# Single and paired replacements in a minibinder against a GNAT acetyltransferase

The target was a GNAT family acetyltransferase from Roseobacteraceae.

Target sequence: MQITLKHARPEDIPALAVLWNNGWQEAHAAIVPEALTRLRTLESFQTRLTKHLPATRVAWAEGQLMGFSMILGNELYQLYVAPAARGTGTAQILIQDAEDLIRAAGHERAILACSIGNERAAQFYRNCGWICTGETDEALEVPNGRFTLTVWRFERELTGQPA

Starting minibinder: GKKKLIKYVARYEIRGTINILFLDAENKEDARKRLVEALKENAAKYFPDEFKGKSEEEAEKTAKELLRELLSGDGKIFIEKWLLKKSY

In silico complex, binder last:
Amino acid sequence: MQITLKHARPEDIPALAVLWNNGWQEAHAAIVPEALTRLRTLESFQTRLTKHLPATRVAWAEGQLMGFSMILGNELYQLYVAPAARGTGTAQILIQDAEDLIRAAGHERAILACSIGNERAAQFYRNCGWICTGETDEALEVPNGRFTLTVWRFERELTGQPA
Amino acid sequence: GKKKLIKYVARYEIRGTINILFLDAENKEDARKRLVEALKENAAKYFPDEFKGKSEEEAEKTAKELLRELLSGDGKIFIEKWLLKKSY
């Protein structure tokens, strides 16, 4: 199976929003405040995809949507894979691509925020060489504002570590 | 068979995209040969947008162009053993 990485196109937004929404609900809805979950609607994901489209990378295999990432500055802002992509290496390919892009932009360190309680994602990041540096308050993007949530902060040193 | 196949990952750039193919091969040189054969046999499957709406003649030309890009980019093909420790 071949995986192809491309920049997101506007026509990809409907499928990406569904992927993001399904992945978000499965990973976070039971472990974050309900007030946040009520704000994470399919429409909210479509709006955020539209806003961050230039920062969005998509993994495809044989015409099928496998997953995506978003990169903002030195942050791996979002990473989601389709259920069918689990165990195919897609998530590892996307996080490696993100590290390469962040390094190429001149950053010596990458960061990400992980919901407290999302142990599967936390273990995945550790397996990829990211280190949890503790808890921090994040001002999460929501419609017409920000939602503050305490999260696990992960960091990845990029200097002297070729891909 | 008595030959041991090892999983490799090939990363290569064609048509402005990064492409990743997993290959079961005996060694790195065998993996490179298998990459070339995989593209010859599967170009339309791997690059469906490049073949969309094309006649048989146009598709054959497209497949030859893709193969030429792969072969001319010899120093831009990266092949490594795929280590399971980072993925499930």

All structures, and all judgments of whether binding rose, fell or held steady, came from computation rather than measurement.

## Step 1: I20Y

Ile20, in the binder's second strand, paired its backbone with target Ile3 and rested its side chain against target Leu5 and Ile93. With I20Y, predicted affinity increased, and the variant became the current lead.

Tyr20 kept the same partners, and its larger ring may have covered this hydrophobic patch more fully. Binder Phe22 also gained contact with target Ile3, Trp82 reached target Gly89, and Tyr46 formed a backbone hydrogen bond with target Gln2. Binder Ile18 and Lys45 lost their packing against target Leu5 and Glu62, respectively.

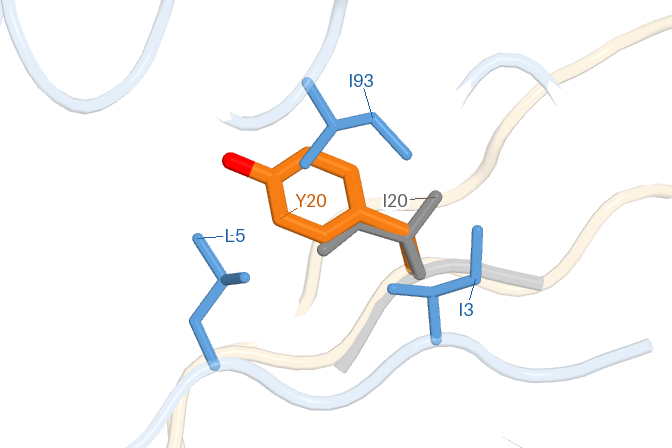
I20Y beside target Ile3, Leu5 and Ile93, with the old side chain in gray, the new one in orange and target residues in blue. Each close-up shows one of several predicted models, with close polar atoms joined by dashes; some don't hold up in repeat predictions, and the text doesn't count them.

## Step 2: S87K

Ser87, in the binder's C-terminal loop, only grazed target Arg120 and Phe124. The S87K variant ranked lower than the current lead and was dropped.

Lys87 found no stable partner, and binder Leu83 lost its backbone hydrogen bond with target Gln92. Binder Leu84 moved from target Gly87 to Gln92, while Phe22 left target Ile3. A long, positive side chain near an arginine may have unsettled the loop.

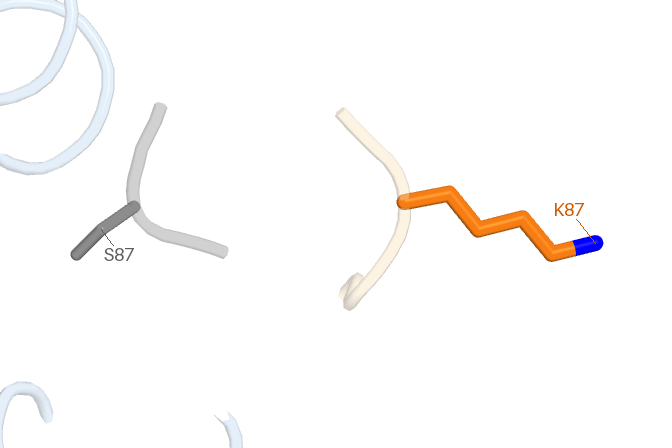
S87K, with the earlier binder superimposed on the new pose and no target residue near enough to draw.

## Step 3: N19S and S87G

Asn19, in the binder's second strand, lay against target Gln2 and hydrogen-bonded to Thr4, while binder Ser87 skimmed target Arg120 and Phe124. N19S and S87G together outperformed the current lead in silico, and both were carried forward.

Ser19 still touched Gln2 but lacked the bond to Thr4, and Gly87 stayed at the margin. Binder Tyr88 gave up target Gln123 while gaining contact with Ala91 and a backbone-to-backbone bond with target Gly87. Binder Phe22 reached target Met1. Glycine's flexibility may have helped seat Tyr88, although the two replacements could not be credited separately.

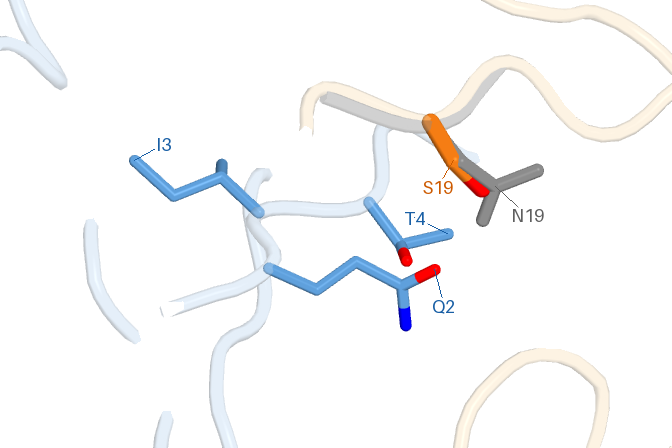
N19S beside target Gln2, Ile3 and Thr4.

## Step 4: T17D and L84E

T17D altered a binder strand residue that touched target Thr4, and L84E a loop residue that leaned on target Gly87. The modelled interaction got stronger, so the pair entered the current lead.

Asp17 contacted both Thr4 and Lys6 of the target, forming a salt bridge with the lysine, whereas Glu84 only brushed target Gln92. Binder Ser19 gained a hydrogen bond to Thr4, and Phe22 lost its packing against target Met1 and Ile3. The gain could have come from either site, and the new salt bridge was not necessarily its cause.

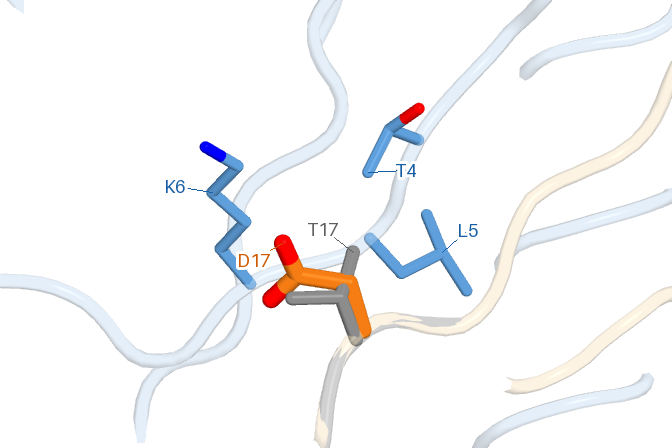
T17D beside target Thr4, Leu5 and Lys6.

## Step 5: L21V

Leu21, in the binder's second strand, lay across target Met1 and Gln2. L21V ranked higher and was retained in the current lead.

Val21 touched only Gln2, but neighbouring Phe22 regained its packing against target Met1 and Ile3. Binder Tyr12 lost a hydrogen bond to Gln2, and Ser19 loosened from Gln2 and Thr4. Valine is compact and well suited to strands, and it may have let the target's N-terminus settle against Phe22.

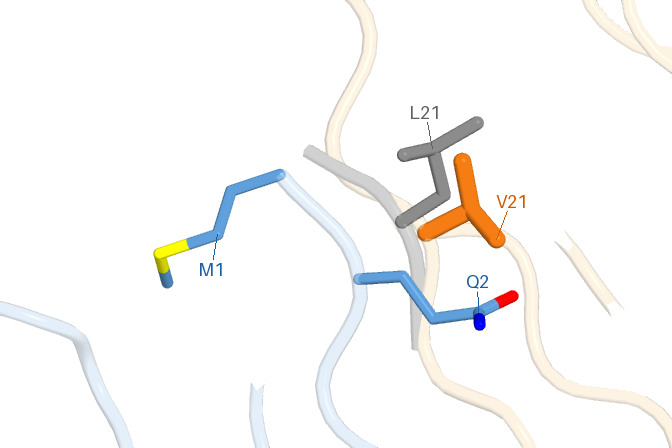
L21V beside target Met1 and Gln2.

## Step 6: E13R and A38H

Neither Glu13, in the binder's first strand, nor Ala38, in its first helix, had a lasting contact with the target. Combining E13R with A38H decreased predicted affinity sharply, and the current lead stood.

The new side chains found no steady partners either. However, binder Phe22 lost its backbone bond with target Met1 and its packing against Met1 and Ile3. New contacts, including a salt bridge from binder Arg11 to target Asp100, did not compensate. The damage appeared indirect and could not be assigned to one replacement from this variant.

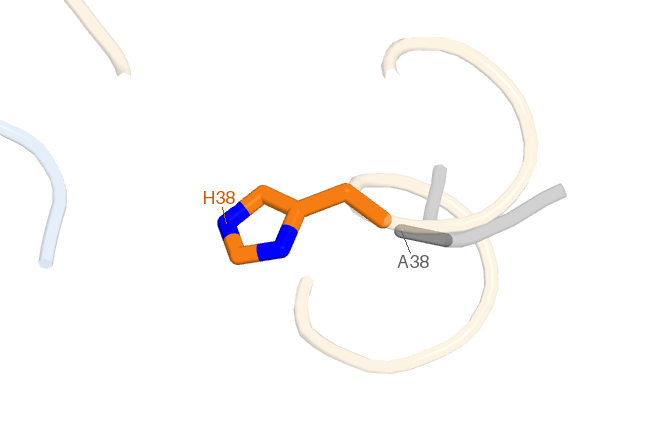
A38H, with no target residue close enough to be shown.

## Step 7: R11K

R11K exchanged one positive residue for another in the binder's first strand, where Arg11 had no regular target partner. The ranking was essentially unchanged, and the replacement was not adopted.

Lys11 did form a salt bridge with target Asp100. Such pairs can contribute little when water competes for both charges, which may explain the result.

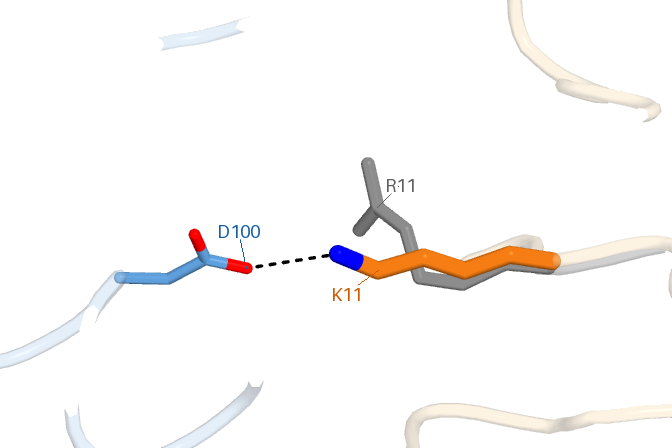
R11K beside target Asp100.

## Step 8: A63R

Ala63, in the binder's second helix, made no persistent contact with the target. A63R performed on a par with the current lead in silico and was left aside.

Arg63 was likewise out of contact, suggesting that this position could accommodate a large, charged side chain without affecting the interface.

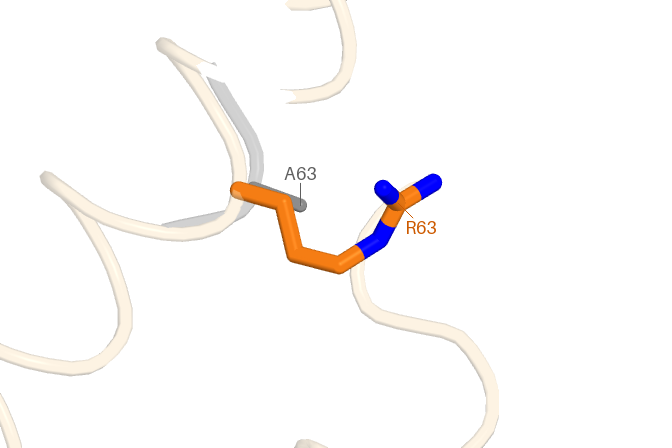
A63R, with no target residue within drawing distance.

## Step 9: A38H and A44V

A38H in the binder's first helix was paired with A44V in the following loop. Neither alanine had engaged the target consistently. The modelled interaction got weaker, and the pair was discarded.

His38 grazed target Met1, and Val44 had no steady contact. Binder Phe22 again lost its hold on target Met1 and Ile3, even as Tyr12 and Ser19 recovered contacts with target Gln2. The recurrence cast suspicion on the histidine shared with step 6.

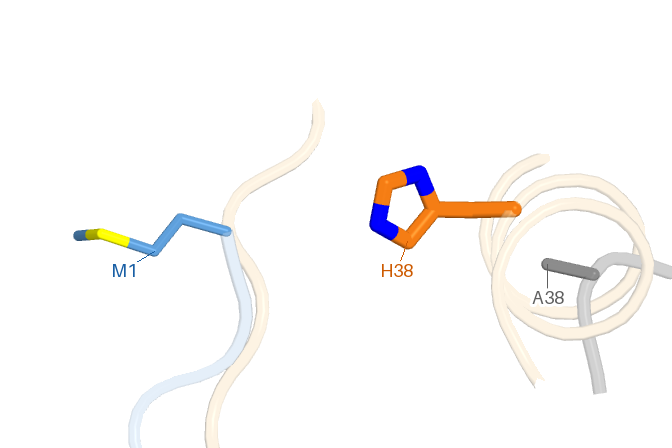
A38H beside target Met1.

## Step 10: S19T and Y46D

Binder Ser19 lay in light contact with target Gln2, Ile3 and Thr4. Tyr46, in a binder loop, rested on Gln2 and made a backbone hydrogen bond with it. The variant carrying S19T and Y46D ranked far lower and was rejected.

Thr19 made the same faint contacts as serine. Asp46 still touched Gln2 but lost the hydrogen bond, and binder Asp49 switched its salt bridge from target Lys6 to Arg9. Trading an aromatic ring for a small charged group may have displaced this loop, though a contribution from Thr19 could not be excluded.

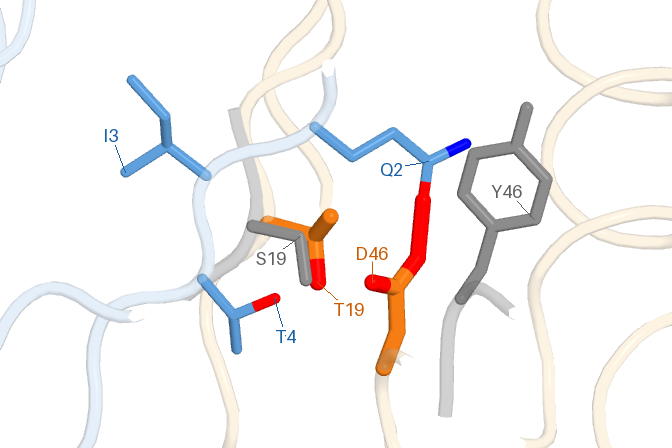
Y46D and S19T near target Gln2, Ile3 and Thr4, with the earlier binder superimposed on the new pose.

## Step 11: Y12S and G87Y

Y12S removed a ring from the binder's first strand that just reached target Gln2. G87Y added one to the C-terminal loop, where glycine skimmed target Arg120 and Phe124. Predicted affinity fell steeply, and neither replacement was kept.

Ser12 had no steady contact. Tyr87 packed against Phe124, but binder Tyr88 lost target Ala121, and Asp17 lost target Thr4. Together with step 2, this suggested that position 87 suited small residues, although removing Tyr12 might also have weakened the binder's fold.

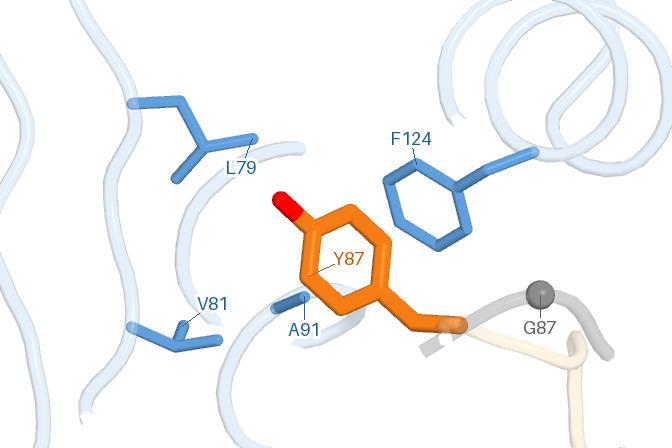
G87Y among target Leu79, Val81, Ala91 and Phe124.

## Step 12: D17V

Binder Asp17 touched target Thr4 and Lys6 and formed a salt bridge with the latter. D17V left predicted affinity about level, so the current lead retained aspartate.

Val17 preserved the packing against both residues without the salt bridge. The charge was apparently dispensable, or valine's preference for strands offset its loss.

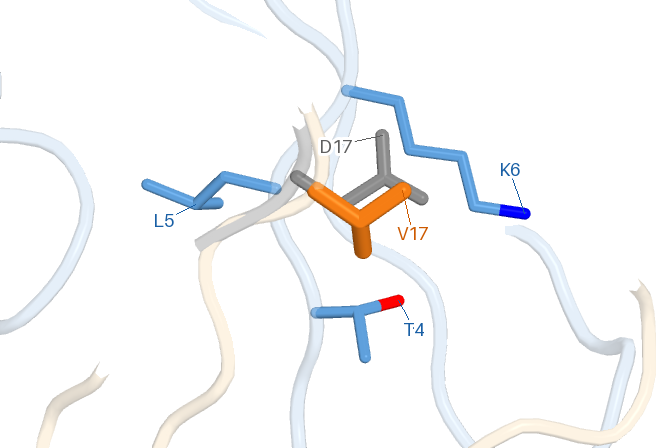
D17V beside target Thr4, Leu5 and Lys6.

## Step 13: A38H

A38H was next made alone, at the binder helix position where alanine had no steady target contact. It underperformed the current lead by a wide margin in silico and was dropped.

His38 brushed target Gln2, and binder Tyr12 and Ser19 hydrogen-bonded to that residue. Meanwhile, binder Phe22 lost its packing against target Met1 and Ile3, and Tyr46 lost its bond with Gln2. Histidine was therefore sufficient for a large penalty, probably because its bulk disturbed the seating of the target's N-terminus.

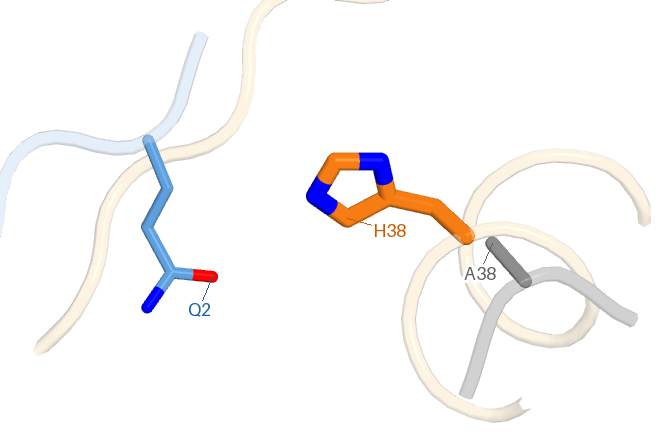
A38H beside target Gln2.

## Step 14: G53K

Gly53 occupied a binder loop with no lasting target contact. G53K ranked about the same as the current lead and was not carried forward.

Lys53 gained no partner, and the loop seemed able to do without glycine's flexibility.

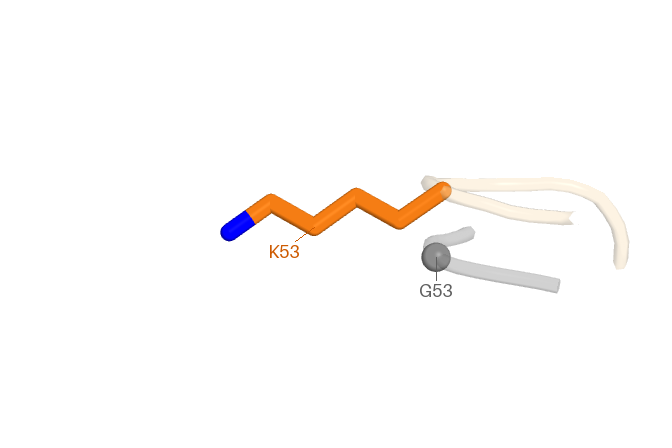
G53K, with no target residue near enough to appear.

## Step 15: E84N

Glu84, in the binder's C-terminal loop, made only glancing contact with target Gln92. Predicted affinity decreased with E84N, and glutamate stayed.

Asn84 touched Gln92 just as lightly, so the contacts did not explain the loss. Glutamate's charge or its effect on loop shape may have mattered.

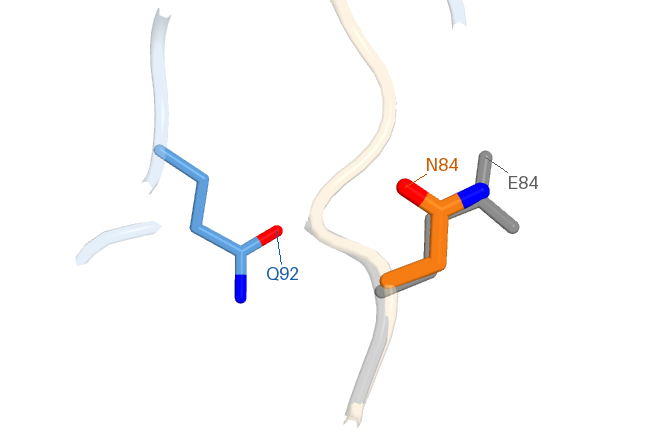
E84N beside target Gln92.

## Step 16: A38H and G75I

A38H was combined with G75I, a replacement in a binder loop. Neither original residue had a stable target partner. This variant ranked lower, leaving the current lead in place.

His38 grazed target Gln2, and Ile75 made no steady contact. Binder Tyr12 and Ser19 again bonded to Gln2, while Phe22 lost its packing against target Met1, Tyr46 its bond with Gln2, and Asp49 its salt bridge with target Lys6. The pattern resembled that of A38H alone, leaving the role of Ile75 uncertain.

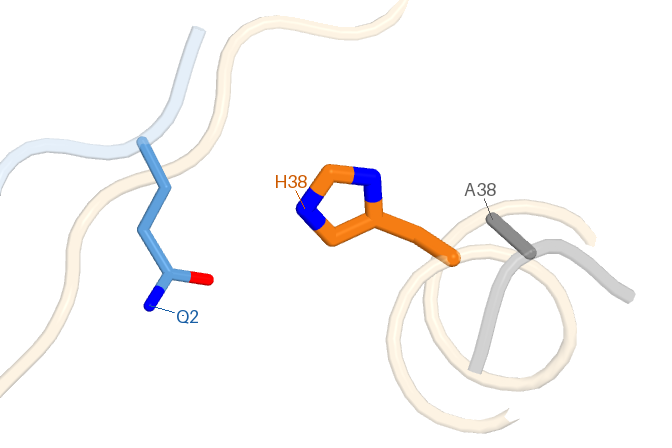
A38H next to target Gln2.

## Step 17: F22V

Phe22, in the binder's second strand, paired its backbone with target Met1 and set its ring against Met1, Ile3 and Ile93. F22V made the modelled interaction much weaker and was rejected.

The binder adopted a different pose, in which Val22 lay only loosely against target Pro33, Thr148 and Leu149. Valine was probably too small to fill the original hydrophobic site, implying that the ring helped anchor the whole arrangement.

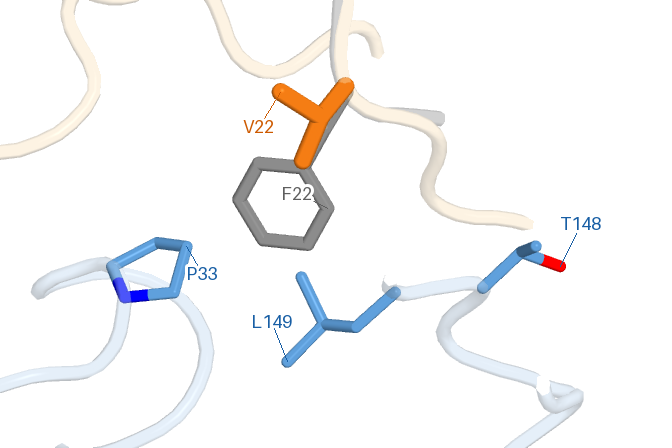
F22V near target Pro33, Thr148 and Leu149, with the earlier binder superimposed on the new pose.

## Step 18: K85R

Lys85, in the binder's C-terminal loop, made a backbone hydrogen bond with target Gln92 and lay against Gln92, Asn127 and Cys128. K85R made no appreciable difference to the ranking, and lysine was kept.

Arg85 reproduced all these contacts, suggesting that either long, positive side chain could serve.

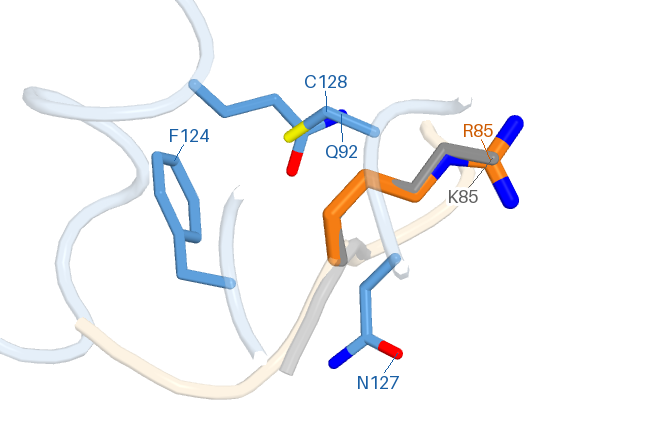
K85R among target Gln92, Phe124, Asn127 and Cys128.

## The final design

The best design was the lead established in step 5, carrying T17D, N19S, I20Y, L21V, L84E and S87G. It ranked far higher than the starting minibinder, and its interface was predicted with confidence.

Final sequence: GKKKLIKYVARYEIRGDISYVFLDAENKEDARKRLVEALKENAAKYFPDEFKGKSEEEAEKTAKELLRELLSGDGKIFIEKWLEKKGY

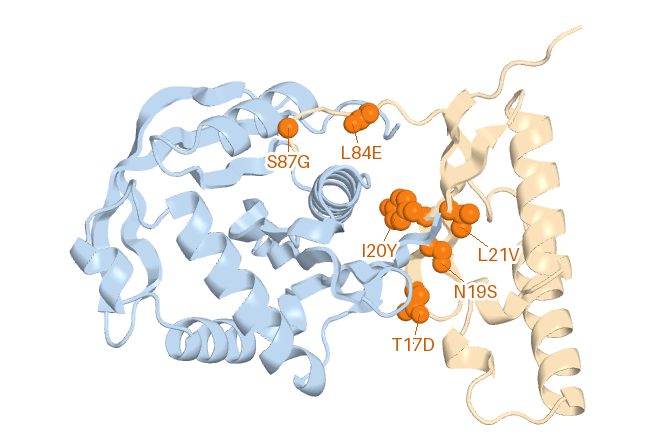
The final complex, with the target in pale blue, the binder in pale orange and the side chains that differ from the start as orange spheres.

## What the predictions favored against this target

The predictions favored a binder strand paired with the target's N-terminal strand, through backbone bonds from Ile18, Tyr20 and Phe22 to target Leu5, Ile3 and Met1. Aromatic rings at positions 20 and 22 covered the hydrophobic surface formed by those target residues and Ile93. Between them, valine was preferred to leucine at position 21. Position 17 accepted aspartate or valine. Binder Tyr46 lay against target Gln2, and Asp49 paired with target Lys6.

The binder's C-terminal loop supplied the other main contact area. Trp82 rested on target Gly89, Gln92 and Ile93, while Tyr88 sat among target Val81, Ala91, Arg120, Ala121 and Phe124. Backbone hydrogen bonds linked the loop to target Gly87, Gln92 and Asn127. Glutamate was favored over asparagine at position 84, lysine and arginine were equivalent at 85, and a small residue appeared best at 87.

The clearest changes to avoid were shrinking Phe22 to valine and placing histidine at position 38, even though Ala38 had no steady target contact. Lysine at 87 was also disfavored, as were the pairs S19T with Y46D and Y12S with G87Y. An extra salt bridge to target Asp100 brought no predicted benefit, and the models appeared to depend more on the fit of the paired strand and its aromatic side chains.